Client: My target is a bacterial BrnT family toxin: MLEFEWDDEKAASNLTKHGVAFADAKRLFDDIHALHYSDRSMDYEEERFIGIGIVNGLVLTVVYTERGDRIRLISARKATRHEQKAYDQARQD

The starting design is a nanobody: QLQLVESGGGLVQAGGSMRLSCAASRNIEDMNVGWHRQAPGKQRELVAKIALGIATYADSVKGRFTISRDNTKNTVYLQMNSLKVEDTAVYYCAAFDIPGIRQYWGQGTQVTVSS

Computed backbone of the complex, before any changes:
């Protein structure tokens, strides 16, 4: 069972900016069809990951990191056209 | 090019256990790897998936099946416990390459659960 955490100020900012609550976004991790991969665009001390998955009928993109046994949510937004295409292709097969 | 080869299938009695292996021809650590199954006359379904450190399961196999991988051997496993006749199917390993938006499939291995 995955445990989640996040910065409350970032969660509030994310909801204002993207319309996505982190409490909803964590449900992406229940989607068996979700895609997960390393975010190679950021090469800092802490490795970041990207999940693309469906929540309440909408494909989202979530940026997260691992903190011990916990998943730390960093941002959540609607998937781009390319991300949606990848999700649809993986699910179609 | 990526090749996937499933092994470990066969005949097992209901309530028994079986482990499937999916050997890859190269490193698939950064790919999303899943086990699908197709029973006669039914659509193929994804039953277990491992992506990075996240394992996810279909409701029909939760608590009975465990997906894992050994990146040093480029191999993904499916441990199947408490097998039911309904688990009878051809099991396929699939790996999804996200940058290429492409899924690679193995040839499948038959699992038959007898009552």
């Amino acid at each position: 069972m995955l445990e989640f955490e996040w910065d409350d100020e970032k969660a509030a900012s994310n909801l204002t900016k993207h319309g996505v609550a982190f409490a909803d976004a964590k449900r992406l991790f229940d989607d068996i069809h979700a895609l997960h991969y390393s975010d190679r665009s950021m090469d800092y001390e802490e490795e970041r990951f990207i999940g693309i998955g469906i929540v309440n009928g909408l494909v989202l993109t979530v940026v997260y990191t691992e903190r011990g046994d916990r998943i730390r949510l960093i941002s959540a937004r609607k998937a781009t056209r390319h991300e949606q295409k990848a999700y649809d292709q993986a699910r179609q097969d | 090019q990526l090749q996937l080869v499933e092994s470990g299938g066969g005949l097992v009695q209901a309530g028994g256990s079986m482990r499937l292996s999916c050997a890859a021809s190269r490193n698939i650590e950064d790919m999303n790897v899943g086990w699908h199954r197709q029973a006669p006359g039914k659509q193929r379904e994804l039953v277990a998936k491992i992506a990075l450190g996240i394992a996810t399961y279909a409701d029909s196999v939760k608590g009975r099946f465990t997906i894992s991988r050994d990146n040093t051997k480029n191999t993904v496993y499916l441990q199947m416990n408490s097998l039911k006749v309904e688990d009878t199917a051809v099991y396929y390993c699939a790996a999804f390459d996200i940058p290429g938006i492409r899924q690679y499939w193995g040839q499948g291995t038959q699992v038959t659960v007898s009552s």

How does it sit on the toxin?

Consultant: The structures and binding outcomes here are all computed, not measured. Numbering runs sequentially along each chain, with no antibody scheme.

In the binder's CDR2, Ala51, Leu52 and Ile54 cover an aromatic patch made of target Phe29, His36, Tyr37, Phe49 and Tyr64, while binder Lys49 hydrogen-bonds to the backbone of a target loop. In CDR1, Asn32 bonds to the backbone of target His36, and Asp30 forms a salt bridge with target Arg40. CDR3 lays Phe96, Ile98 and Ile101 across target Leu35, Tyr37 and the helix carrying Ala86, Gln89 and Ala90. From the framework, Leu46 meets target Ile32 and His33, and Arg44 and Trp105 reach target Asp93.

Client: Does p.Ile101Met undermine what the starting design already does well?

Consultant: No, it is predicted to build on it. In CDR3, isoleucine rests against target Ala86 and Gln89. Methionine keeps both and also reaches Lys85. Its longer, flexible chain may suit that helix in this design, though the added contact need not be the cause. This mutant becomes the running best.

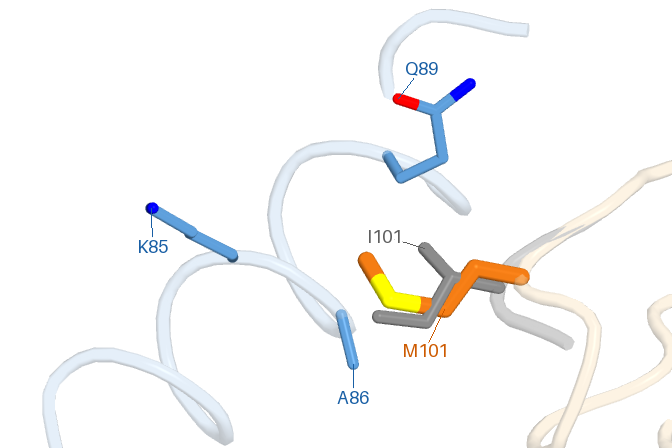
The p.Ile101Met replacement, with the old side chain gray, the new one orange, and target Lys85, Ala86 and Gln89 blue. In every panel, a dashed line is a polar contact in that particular model; only those that persist from model to model count as bonds in the text.

Client: Good or bad for binding: p.Gly53Ser?

Consultant: Good, by prediction. The CDR2 glycine has no steady target contact, whereas serine hydrogen-bonds to target Glu66. A small hydroxyl is a natural partner for a carboxylate, which plausibly explains the gain. Ser53 joins Met101 in the running best.

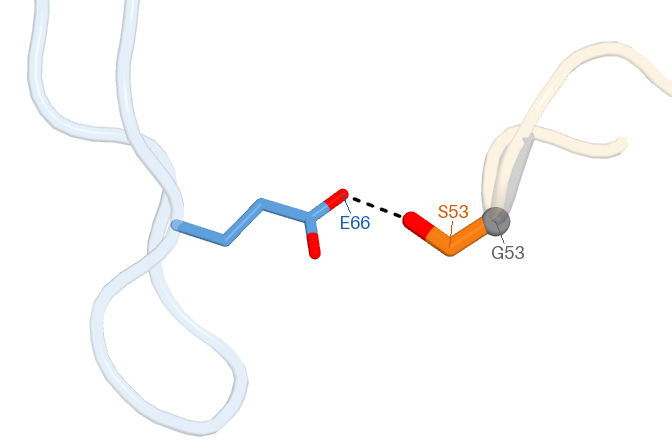
The p.Gly53Ser replacement beside target Glu66.

Client: Is binding impaired by p.Thr56Asn?

Consultant: No, it's predicted to be preserved. Both side chains at this CDR2 position lean on target Ile32, and asparagine adds a hydrogen bond to the backbone of target Phe29. That bond may only repay the cost of taking an amide out of water. The running best keeps threonine.

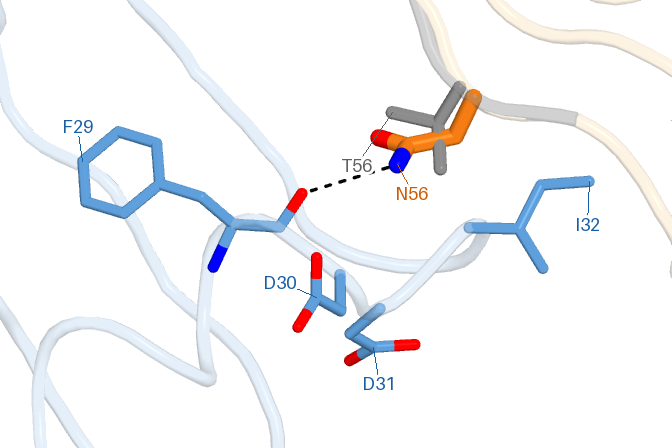
The p.Thr56Asn replacement with target Phe29, Asp30, Asp31 and Ile32.

Client: Does p.Ile98Val undermine the running best?

Consultant: No, it keeps pace in the prediction. Isoleucine in CDR3 now touches only target Tyr37, while the shorter valine touches Leu35 too. Elsewhere, binder Asp30 loses its salt bridge with target Arg40. These changes may offset each other, or neither may matter much. The running best stays.

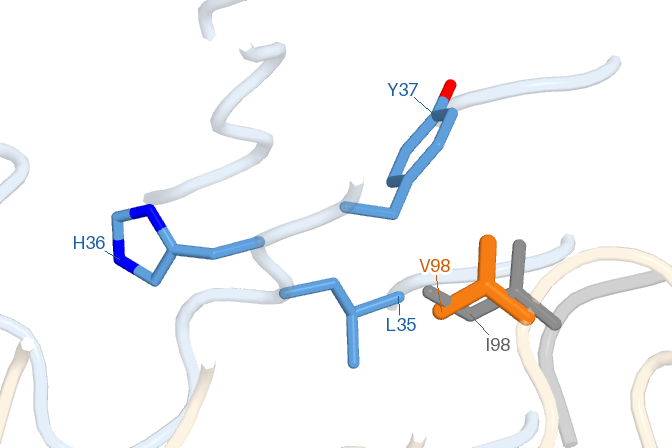
The p.Ile98Val replacement with target Leu35, His36 and Tyr37.

Client: Is p.Glu29Ala good or bad for binding?

Consultant: Neither, as modelled. This CDR1 position has no lasting contact with the toxin as glutamate or alanine, so the charge appears dispensable. The replacement is not carried forward.

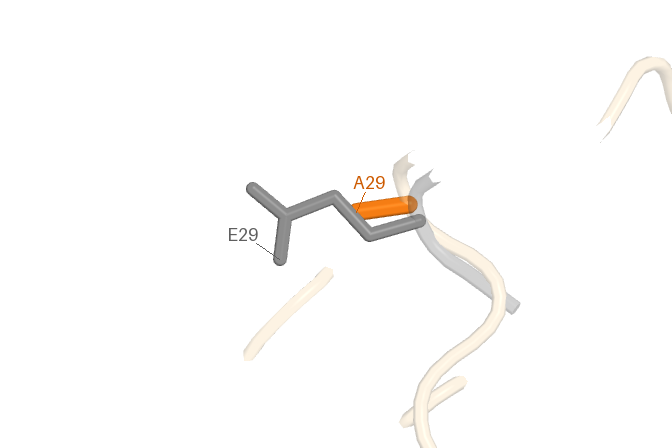
The p.Glu29Ala replacement, with no target residue close enough to draw.

Client: Is binding impaired by p.Ala55Ile + p.Thr56Asn + p.Ile98Val?

Consultant: Not at all; predicted binding is enhanced. Asn56 again adds its bond to the backbone of target Phe29, and Val98 adds target Leu35. Ile55, in CDR2, has no steady target contact, just like the alanine. Binder Met101 gains a backbone hydrogen bond to target Gln89, and binder Lys49 shifts a backbone bond from target His33 to Ile32 while ceasing to pack against Ile32.

The replacements at 56 and 98 are each neutral alone. Branched Ile55 might steady the loop, or the three might cooperate, but none can take sole credit. All three enter the running best.

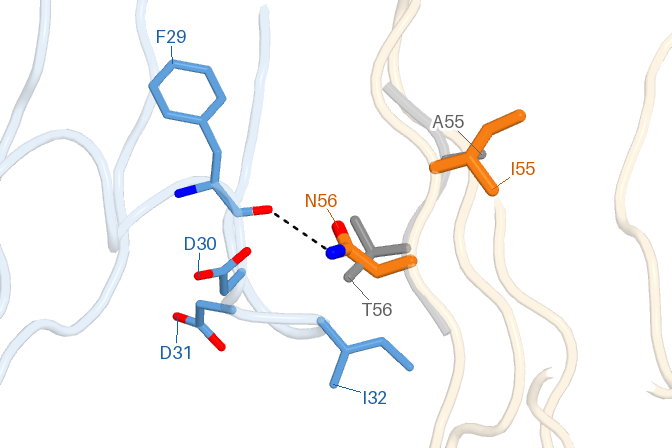
The p.Thr56Asn and p.Ala55Ile replacements with target Phe29, Asp30, Asp31 and Ile32.

Client: Does p.Pro99Glu + p.Met101Ile + p.Gln103Met undermine what that design does well?

Consultant: No, it is expected to keep pace. All three lie in CDR3. Position 99 makes no steady contact either way. Ile101 still covers target Lys85, Ala86 and Gln89 but lacks the bond to Gln89. Gln103 hydrogen-bonds to the backbone of target Ala90, whereas methionine simply packs there, and both touch target Asp93. Packing seems an adequate substitute, and the running best is unchanged.

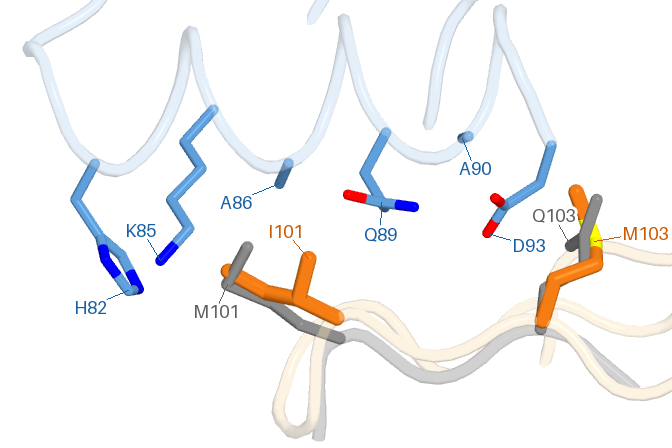
The p.Met101Ile and p.Gln103Met replacements with target Lys85, Ala86, Gln89, Ala90 and Asp93.

Client: Good or bad for binding: p.Glu29Ala + p.Met31Leu + p.Gln103Met?

Consultant: Neither good nor bad, by prediction. The two CDR1 positions have no steady hold on the toxin before or after. Met103 again trades the bond to target Ala90 for packing, and binder Met101 stops packing against target Gln89, at no evident net cost. Nothing is carried forward.

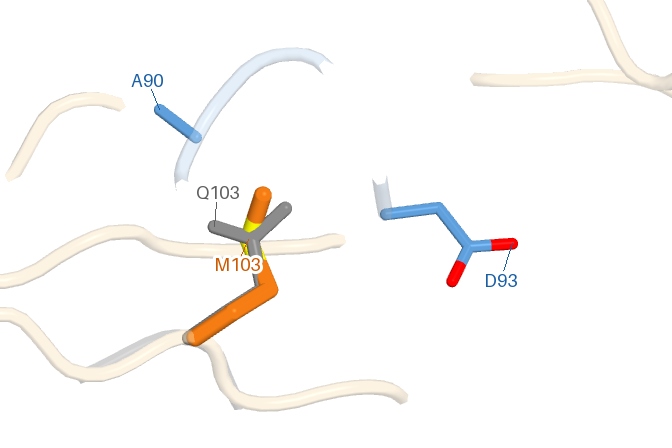
The p.Gln103Met replacement with target Ala90 and Asp93.

Client: Is binding impaired by p.Leu52Asn + p.Ile54Met + p.Asn56Phe?

Consultant: Yes, predicted binding is severely impaired. In CDR2, Leu52 lies against target His36, Tyr37 and Phe49, and polar asparagine retains only Phe49. Met54 keeps target Phe29 and His36 and adds Tyr64. Phe56 touches target Ile32 and His36 but gives up the backbone bond to Phe29. Binder Met101 also shifts packing from target Gln89 to His82. Removing leucine's nonpolar cover from the aromatic patch is a plausible cause, though the replacements cannot be separated. The running best stands.

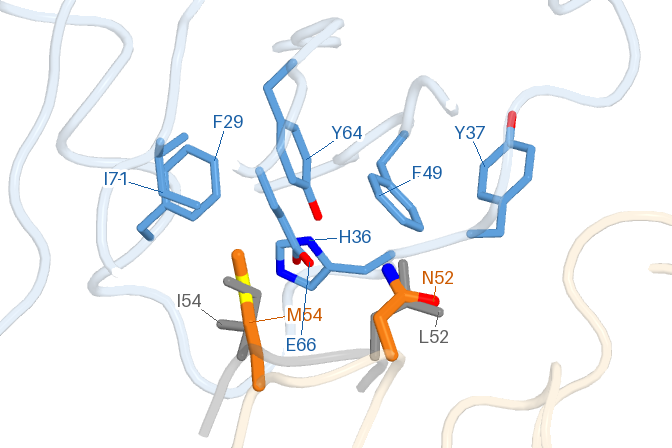
The p.Leu52Asn and p.Ile54Met replacements with target Phe29, His36, Tyr37, Phe49 and Tyr64.

Client: Does p.Ile54Leu + p.Asn56Asp + p.Phe96Glu undermine the running best?

Consultant: Yes, it is predicted to undermine it badly. The mutant cannot be placed reliably on the toxin, so its contacts are unknown. In the running best, Ile54 touches target Phe29 and His36, Asn56 bonds to the Phe29 backbone, and Phe96 spans target Leu35, Gln89 and Ala90. Glutamate would put a charge on that largely nonpolar spot, aspartate lacks asparagine's donor group, and leucine branches differently from isoleucine. Any of these could contribute, and none is kept.

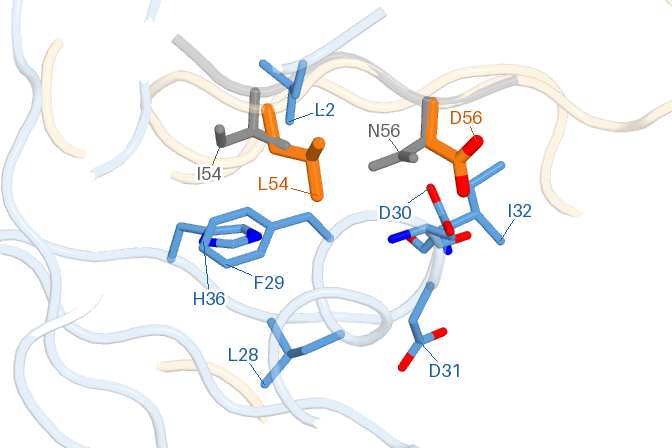
The p.Ile54Leu and p.Asn56Asp replacements laid onto the earlier design's pose, near target Phe29, Asp31, Ile32 and His36.

Client: Good or bad for binding: p.Ile54Tyr + p.Asn56Tyr + p.Val98Ile?

Consultant: Bad, by a wide predicted margin. Tyr54 keeps isoleucine's partners, adds target Leu2, Tyr64 and Ile71, and hydrogen-bonds to target Glu66. Tyr56 keeps asparagine's partners and adds target Asp31 and His36, with a bond to the latter. Ile98 touches what valine does, while binder Met101 loses packing against target Gln89. These mostly richer contacts don't explain the result. Two large rings may crowd CDR2 or bury polar groups at a cost. The mutant is dropped.

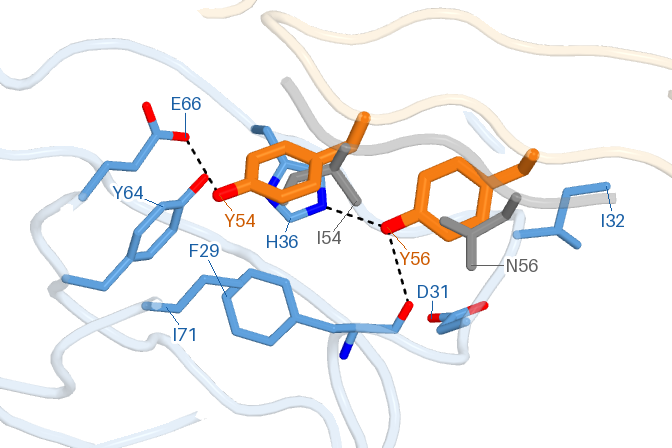
The p.Ile54Tyr and p.Asn56Tyr replacements with target Phe29, Asp31, Ile32, His36, Tyr64, Glu66 and Ile71.

Client: Is binding impaired by p.Met31Leu + p.Met101Ile + p.Gln103Met?

Consultant: No, it's preserved in the model. Position 31 still has no steady contact. Ile101 loses the backbone bond to target Gln89 but keeps the helix packing and extends it to His82. Met103 rests on target Ala90 and Asp93 without glutamine's bond. This end of the toxin seems to accept several side chains. The running best stays.

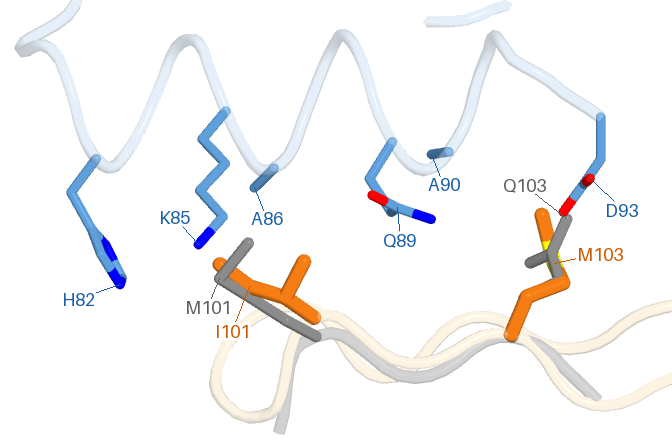
The p.Met101Ile and p.Gln103Met replacements with target His82, Lys85, Ala86, Gln89, Ala90 and Asp93.

Client: Does p.Met31Leu + p.Gly100Leu + p.Gln103Met undermine what already works?

Consultant: No, its computed binding keeps pace. Neither leucine finds a steady partner on the toxin, any more than the residues they replace, and Met103 makes the same trade at target Ala90. Extra nonpolar bulk in CDR3 probably offers little without a surface to meet. These replacements are left behind.

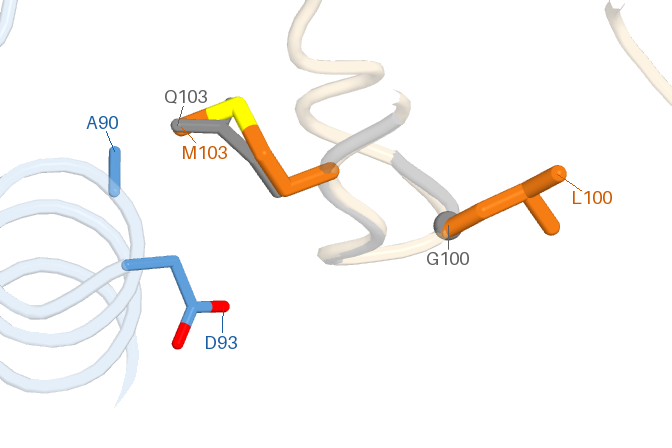
The p.Gln103Met and p.Gly100Leu replacements with target Ala90 and Asp93.

Client: Good or bad for binding: p.Tyr57Phe?

Consultant: Neither, the prediction says. Either ring at this CDR2 position only grazes target Ile32, so the hydroxyl appears to contribute little. The running best keeps tyrosine.

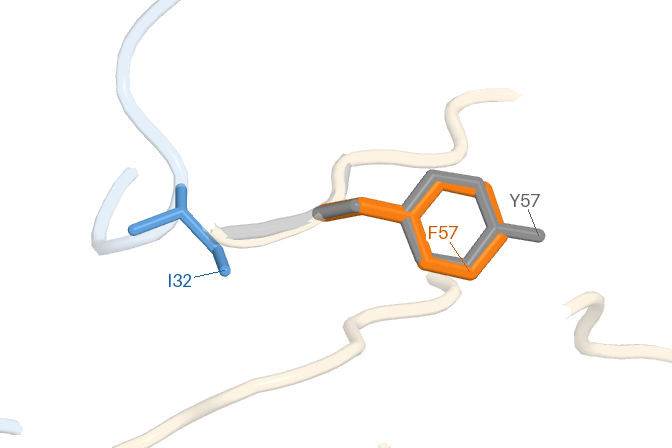
The p.Tyr57Phe replacement beside target Ile32.

Client: Is binding impaired by p.Leu52Asn + p.Ile54His + p.Met101His?

Consultant: Yes, it's predicted to be impaired. Asn52 again loses target His36 and Tyr37. His54 keeps isoleucine's contacts, adds target Tyr64 and Ile71, and hydrogen-bonds to Tyr64 and Glu66. His101 stays on the target helix, bonding to His82 and Gln89. The new polar bonds may not repay the lost nonpolar packing. Both mutants carrying Asn52 fare poorly, which casts suspicion on it without isolating it. The running best holds.

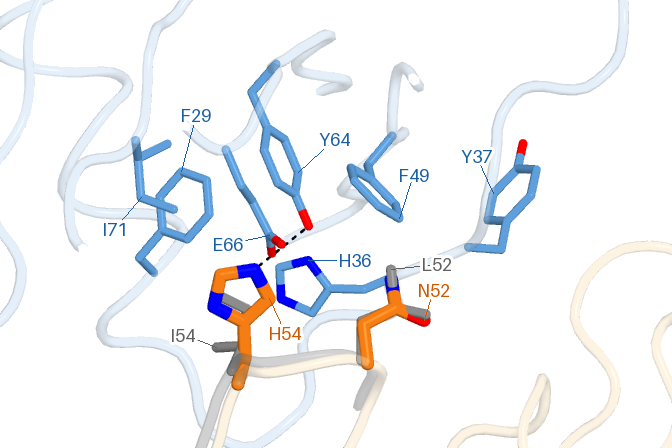
The p.Ile54His and p.Leu52Asn replacements with target Phe29, His36, Tyr37, Phe49, Tyr64, Glu66 and Ile71.

Client: Does p.Asn32Ser + p.Lys49Leu + p.Met101Glu undermine the running best?

Consultant: Yes, heavily, according to the prediction, and no trustworthy bound arrangement emerges. In the running best, Asn32 bonds to the target backbone at His36, and Lys49 does so at Ile32 and Ala34. Serine may be too short to reach, and leucine's side chain cannot hydrogen-bond. Glutamate also brings a charge where Met101 lies along the target helix. The blame cannot be divided, and none is kept.

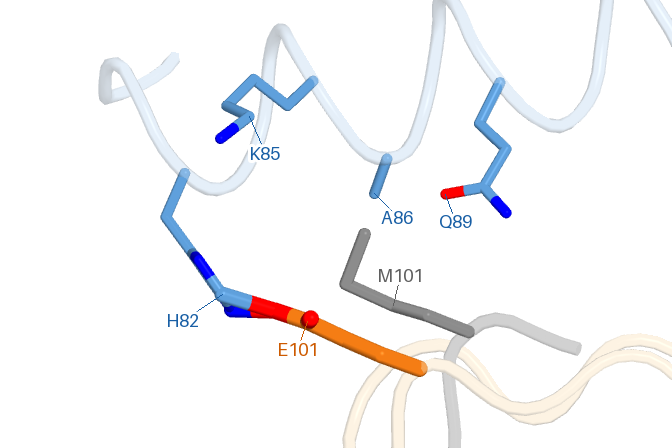
The p.Met101Glu replacement with target His82, Lys85, Ala86 and Gln89.

Client: Good or bad for binding: p.Met101Ile alone?

Consultant: Neither good nor bad, as computed. Isoleucine retains target Ala86 and Gln89 but loses Lys85 and the backbone bond to Gln89. Binder Lys49 moves a bond from target Ile32 back to His33. Methionine's advantage in the starting design thus seems to depend on the surrounding sequence, and the Lys85 contact alone doesn't explain it. Met101 stays.

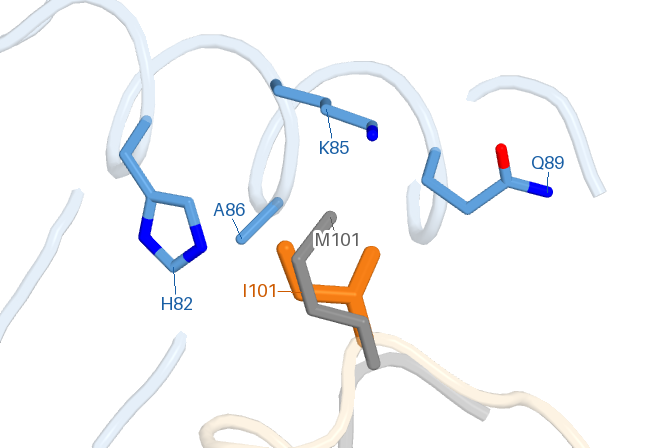
The p.Met101Ile replacement with target His82, Lys85, Ala86 and Gln89.

Client: Which design is best overall?

Consultant: The one carrying p.Gly53Ser + p.Ala55Ile + p.Thr56Asn + p.Ile98Val + p.Ile101Met. It is predicted to bind far better than the start, with a confidently modelled interface.

Its sequence is: QLQLVESGGGLVQAGGSMRLSCAASRNIEDMNVGWHRQAPGKQRELVAKIALSIINYADSVKGRFTISRDNTKNTVYLQMNSLKVEDTAVYYCAAFDVPGMRQYWGQGTQVTVSS

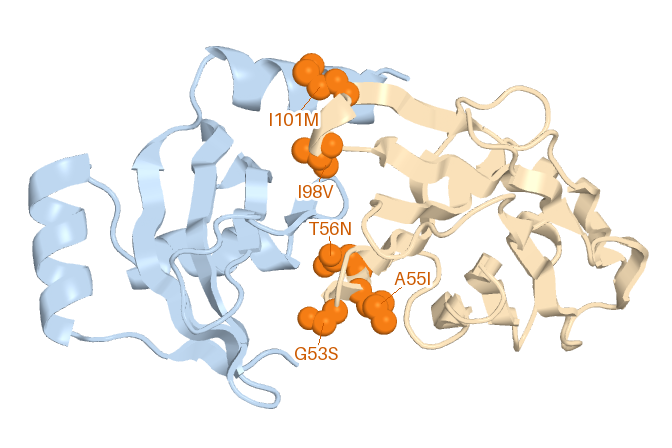
The final complex, with the target pale blue, the binder pale orange, and side chains that differ from the start as orange spheres.

Client: What does this target want from a binder?

Consultant: The predictions favor medium-sized nonpolar side chains, Leu52 and Ile54, over the toxin's aromatic patch, with a small donor, Ser53, facing target Glu66. They favor keeping Asn32 and Lys49 to bond with the target backbone, and Phe96 to bridge target Leu35 and the helix, though that evidence comes from combined replacements. Binder Ile55, Asn56 and Val98 are favored as a set. Along the target helix, methionine or isoleucine serves at binder position 101 in the final design, and glutamine or methionine at 103. Binder positions 29, 31, 57, 99 and 100 tolerate the replacements tried.

The predictions disfavor combinations that make binder position 52 polar, put large rings at 54 and 56, bring acidic groups to 56, 96 or 101, or disturb the backbone bonds made by 32 and 49. A close chemical fit appears to count for more on this toxin than simply touching more residues.